User: The target is a bacterial L,D-TPase catalytic domain-containing protein: MSYRTPMARASAAGVDAVVVEKKARRLTLFSAGSPVHTYAVALGVHPVGPKIQEGDDRTPEGSYVIDGRNYNSAYHLALHLSYPNATDRARAAALGVDPGGDIMIHGLPNGFGWLGPAHRKHDWTRGCIAVTDSEIDEIGGLVPDGTPVQIKP

The starting nanobody, numbered sequentially like the target, is: DVQLVESGGGLVHPGGSLRLSCAASGRPLGDYYVGWFRQAPGKDREFVAAIRMKNGTIYYADSVQGRFTISRDNDKNSVYLQMNSLKPEDTAVYYCAAFKLPGRTSGPGFYVYWGRGTQVTVSS

In silico complex, binder last:
């Protein structure tokens, strides 16, 4: 029995980065530098500017990773982001505020998955990034823990 | 605030029909989704059907597709559920629910107005 180096085929098939473009309301999955899936998203109700403190209802900007997931989420499935990162913590400390936490990419409230794409008519989260239930199932199946996530203005 | 009053529940034999009504008061529901959820004893509440009051877009759970028909009357601020070909599995308390699309007014999730519910029992 020999192991081929499957990395090239696995890398070409596997998602290795996520990019969220806040102004565009777009989440894109990448494999080896090429976009493989794109989703429209809803953001925090104050979508302009990075999250600075608990309760500001803003979606973070910066570099993060998927650092956990909850299959029993109140929002169907939730992928946890590593917010706050070191930059976020330093900024919050300089301002004397709590940076908050528990920023997720997630589906719709349980019982309301039937809304589908209608949910994103407005931004509605406290800072999380929301997609439909079918979309978060696809993202969750393709995106392993440890995957880098870049959230851009 | 929105108040929702359900009516039309009752006891029917399998294969029978019932028509549920939900009358809303308090404000016009033009931007609201209005619909029906049901809860059987010991079970989680489940989605049945909904209609977007603005444009009439309709949604059904798979388990009721083809048997139940939701409709609206915007002038009466009301929504109806015609339930045909009823089965024992349809036995539940049926709740009317109304909500607006999320965004402008709240944090995460949706604020949902609920009625008190009406019992539907399908039994031989």

Model: Everything said here about structures and binding comes from computational prediction, not measurement.

User: Is binding impaired by Y59V with G107E in the binder?

Model: Yes, it's predicted to be impaired. The mutant has no reliable pose. In the starting design, our reference, CDR2's Y59 rests against target W114, while CDR3's G107 makes no lasting contact. Valine may be too short to reach W114, but either substitution could be responsible.

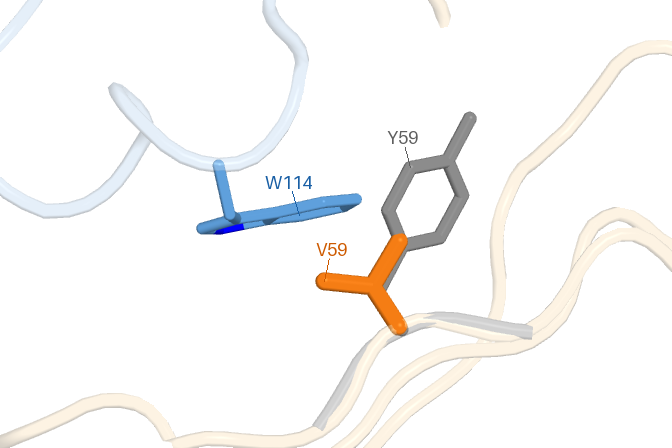
Y59V overlaid on the reference pose by target W114, with the old side chain gray, the new orange and the target blue. The close-ups each come from a single predicted structure, whose polar contacts are dashed; the text counts only contacts that most of the models share.

User: Does S106G hurt binding?

Model: No, predicted binding is essentially unchanged. Neither residue at this CDR3 position engages the target consistently, and the reference keeps S106.

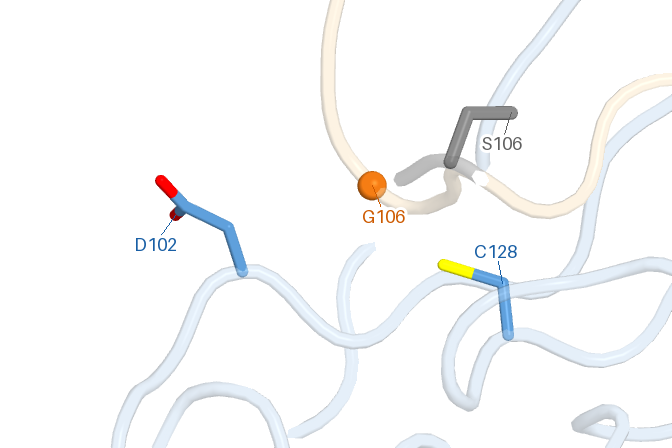
S106G near target D102 and C128, with the old binder overlaid on the new pose.

User: Would G107P tighten or loosen the grip on the target?

Model: Tighten it, by prediction, so this becomes the reference. Neither residue makes a stable contact, which leaves the gain unexplained, though proline may stiffen CDR3 in a useful shape.

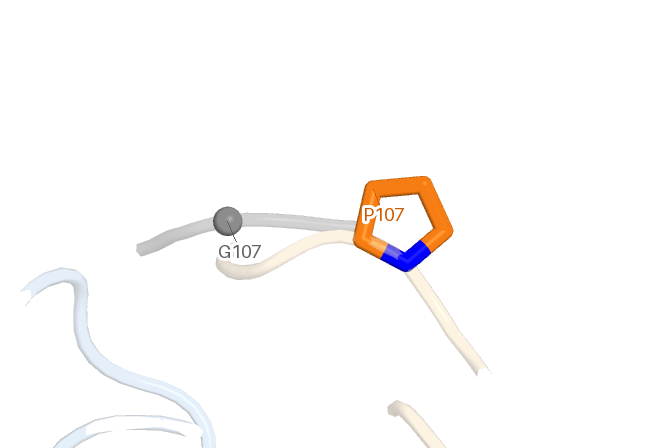
G107P, with the old binder overlaid on the new pose.

User: Is binding impaired by Y59F?

Model: Yes, modelled binding is impaired, so Y59 stays. Phenylalanine still meets target W114, but binder P108 loses contact with target T125. The hydroxyl may help position the binder indirectly.

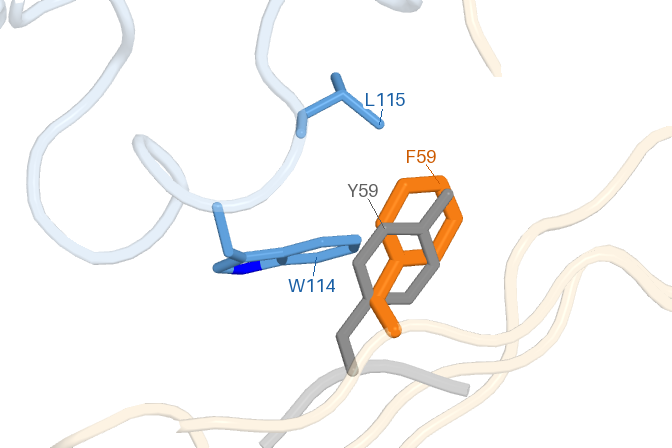
Y59F beside target W114 and L115.

User: Does T105G with P108G hurt binding?

Model: No, it's predicted to help, and both enter the reference. In CDR3, position 105 has no lasting contact either way. P108 lay against target V45, D57, T125 and R126, whereas G108 makes backbone hydrogen bonds to D57 and R126. Binder L101 also gains target H122 and W124, and binder P102 gains target V45. Glycine may let the loop settle closer, though neither substitution is tested alone.

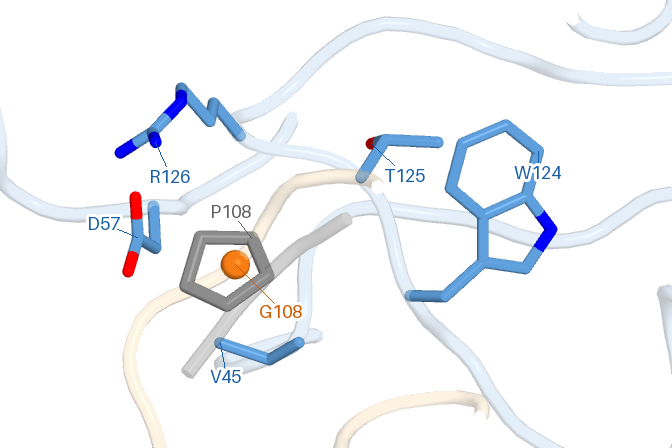
P108G among target V45, D57, W124, T125 and R126.

User: Would Y33F with P102Y tighten or loosen the grip?

Model: Loosen it, the predictions say, so neither is kept. In CDR1, F33 retains target L115 but loses W114. In CDR3, P102 sat against target V45 and W124, while Y102 only grazes D123 and W124. Binder L101 loses target H122, and binder G108 its bond to target R126. Either substitution could contribute.

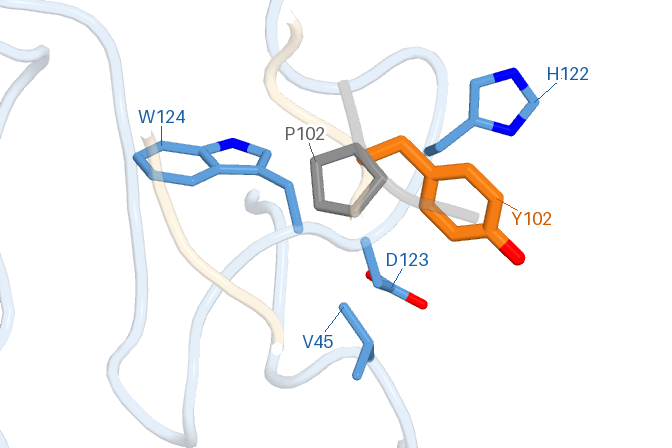
P102Y near target V45, H122, D123 and W124.

User: Is binding impaired by Y33F with R104L?

Model: Yes, severely in the predictions, and the reference stands. Again binder F33 loses target W114, and binder L101 loses target H122. CDR3 position 104 has no stable contact before or after, so the contacts don't explain a drop this large.

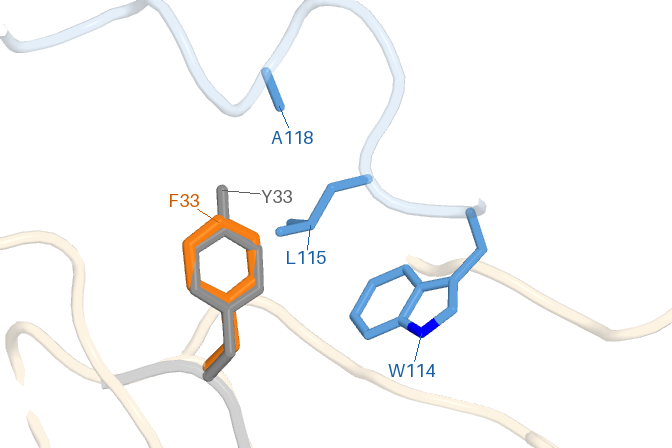
Y33F beside target W114, L115 and A118.

User: Does K54S with V112L hurt binding?

Model: No, it helps computed binding, making this the reference. CDR2 position 54 has no regular partner either way. In CDR3, L112 lies against target F112, as valine did. Binder L101 trades packing against target H122 for a backbone hydrogen bond to it, while binder Y33 and P102 lose target W114 and V45, respectively. Leucine may cover the aromatic ring better, but the credit can't be divided.

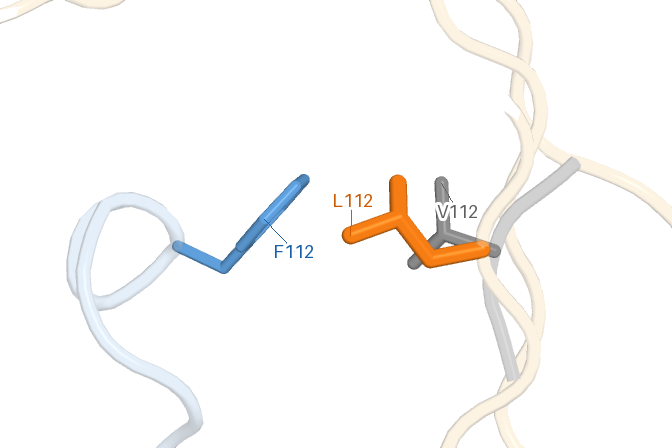
V112L beside target F112.

User: Would G103D with G108E tighten or loosen the grip?

Model: Loosen it greatly, by prediction, so both glycines stay. No credible pose emerges. In the reference's CDR3, G103 brushes target V45, H122 and D123, and G108 bonds to target D57 and R126. Acidic side chains might crowd the loop or repel those aspartates.

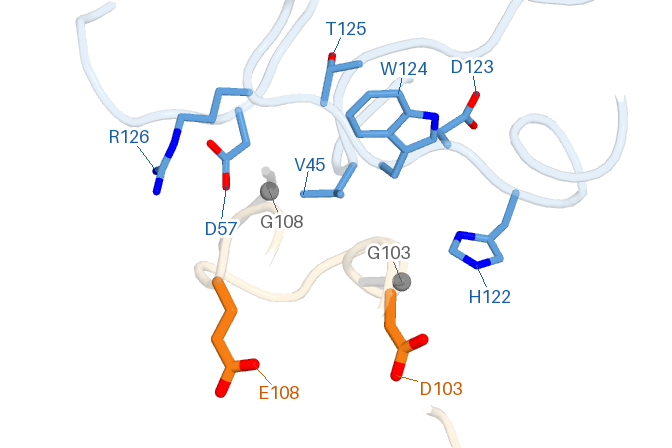
G103D and G108E overlaid on the reference pose near target D57, H122, D123 and R126.

User: Is binding impaired by R104L alone?

Model: Yes, it's predicted to be badly impaired, and R104 stays. Arginine only skims target V45 and H46, and leucine makes no lasting contact. So small a change hardly explains the loss; charge or polarity may matter here.

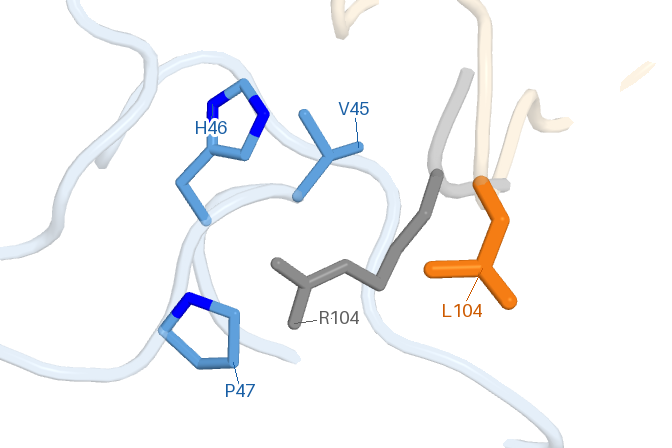
R104L near target V45, H46 and P47.

User: Does Y33S hurt binding?

Model: Yes, it hurts modelled binding greatly and is dropped. Binder Y33 leans on target L115, whereas the serine mutant has no dependable pose. Serine is probably too small and polar to cover that leucine.

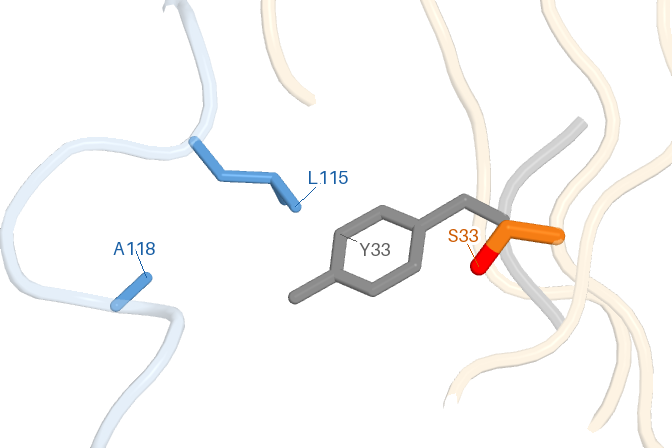
Y33S beside target L115 and A118.

User: Would Y33F with R104L tighten or loosen the current reference's grip?

Model: It's expected to loosen it, so the reference holds. Binder F33 keeps tyrosine's contact with target L115, and binder L104 brushes target V45 and H46 as arginine did, but binder L101 loses its bond to target H122. The drop is milder than with R104L alone, for no clear reason.

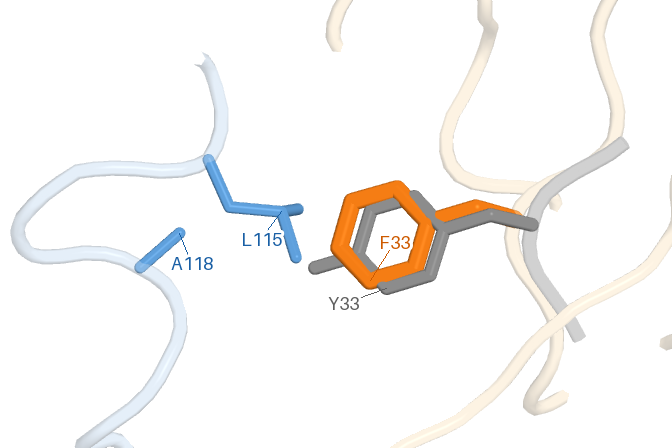
Y33F near target L115 and A118.

User: Is binding impaired by G103T with G109Q?

Model: Yes, predicted binding falls sharply, and neither is kept. In CDR3, T103 presses on target H122, which glycine only brushed, but Q109 loses G109's backbone-to-backbone hydrogen bond with target W124. Bonds from binder L101 to target H122 and binder G108 to target D57 also vanish. Binder Y33 and P102 gain packing with target W114 and W124, respectively, which apparently can't compensate.

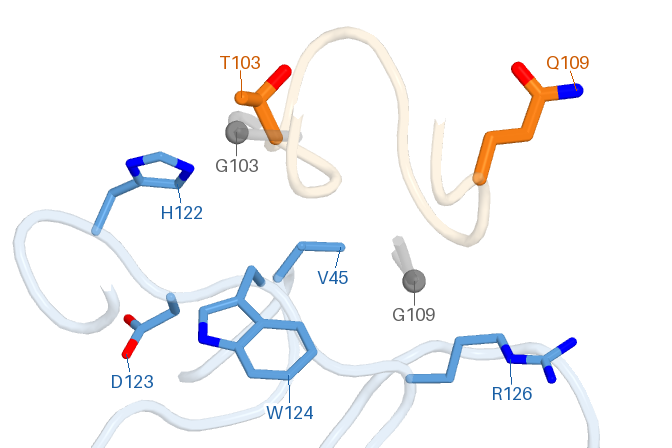
G103T and G109Q among target V45, H122, D123, W124 and R126.

User: Does Y33H with G109P hurt binding?

Model: Yes, heavily in the predictions, so the reference is unchanged. The mutant can't be placed reliably. Proline lacks the amide hydrogen that binder G109 may donate to target W124, and histidine may suit target L115 less than tyrosine does. Their effects can't be separated.

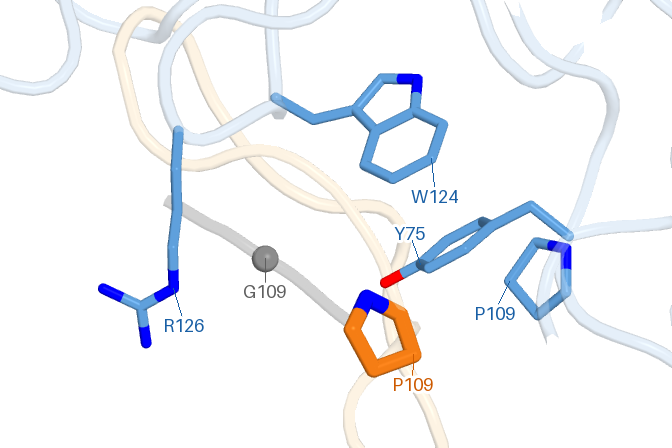
G109P overlaid on the reference pose near target Y75, P109, W124 and R126.

User: Would P102Y alone tighten or loosen the grip?

Model: Loosen it a great deal, as modelled, so P102 stays. Proline's backbone bonds to target H122, while tyrosine merely grazes target W124. The pose shifts, and binder L101 and G108 lose their bonds to target H122 and D57. Proline's compact ring probably holds the loop in register.

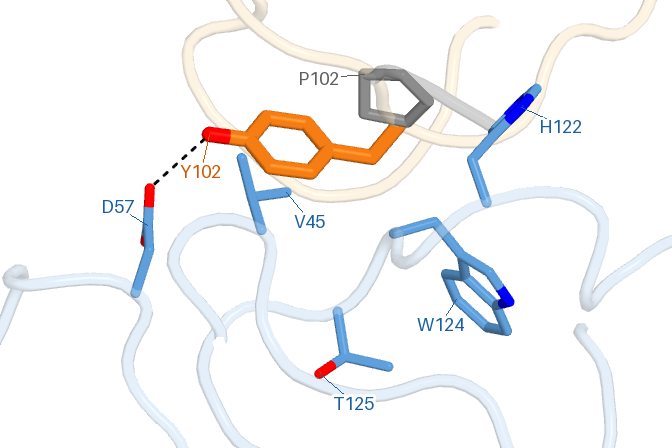
P102Y among target V45, D57, H122, W124 and T125.

User: Is binding impaired by R104I with S106F?

Model: Yes, computed binding is greatly impaired, and neither carries forward. Binder R104 and S106 lightly touch target V45, with R104 also reaching target H46; the mutant has no trustworthy pose. As with R104L, a hydrophobic replacement may be unsuitable, though the bulky phenylalanine could also be responsible.

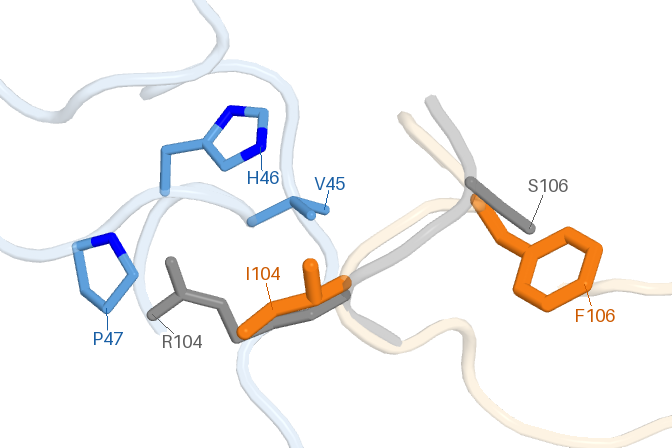
R104I and S106F near target V45, H46 and P47.

User: Does P102V with G109Q hurt binding?

Model: Yes, it's predicted to hurt badly, and the reference stands. No convincing pose remains. Binder P102 and G109 make backbone bonds to target H122 and W124, respectively, and either substitution might distort the loop that presents them.

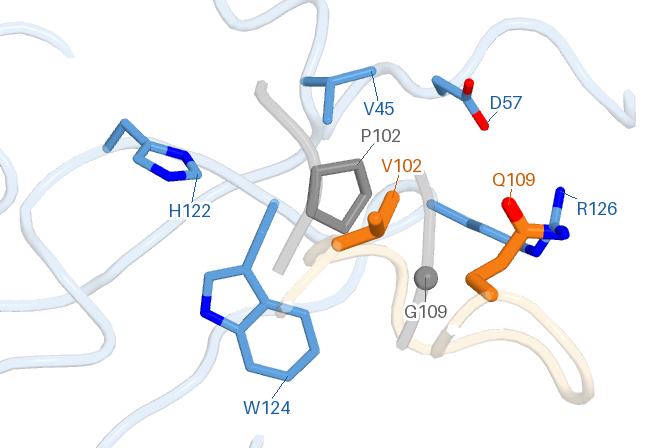
P102V and G109Q overlaid on the reference pose near target H122, W124 and R126.

User: Which design is best overall, and what does this target want?

Model: The best carries K54S, T105G, G107P, P108G and V112L, and is predicted to bind far better than the start: DVQLVESGGGLVHPGGSLRLSCAASGRPLGDYYVGWFRQAPGKDREFVAAIRMSNGTIYYADSVQGRFTISRDNDKNSVYLQMNSLKPEDTAVYYCAAFKLPGRGSPGGFYLYWGRGTQVTVSS

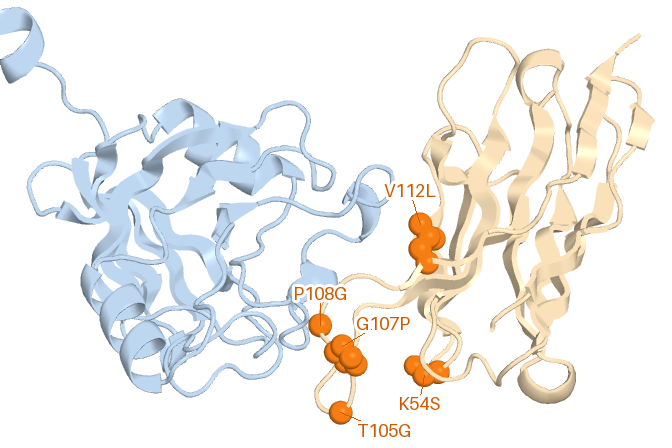
The final complex, with the target pale blue, the binder pale orange and side chains that differ from the start as orange spheres.

The predictions favor aromatic and hydrophobic cover for target F112, W114 and L115. Binder F37, F110 and L112 meet the phenylalanine; binder F47, A50 and Y59 meet the tryptophan; binder Y33 meets the leucine; and binder F99 spans the patch. Tyrosine fares best among the residues tried at 33 and 59.

They also favor a CDR3 that hydrogen-bonds through its backbone: binder L101 and P102 to target H122, binder G108 to target D57 and R126, and binder G109 to target W124. The L101 side chain adds packing against target H119 and W124. In the binder, this appears to call for proline at 102 and 107, glycine at 103, 108 and 109, and arginine at 104 despite its faint contacts.

The predictions disfavor serine at binder position 33, phenylalanine at 59, tyrosine at 102 and hydrophobic replacements at 104. Larger or acidic side chains in place of those glycines also look best avoided, though that evidence comes only from paired substitutions.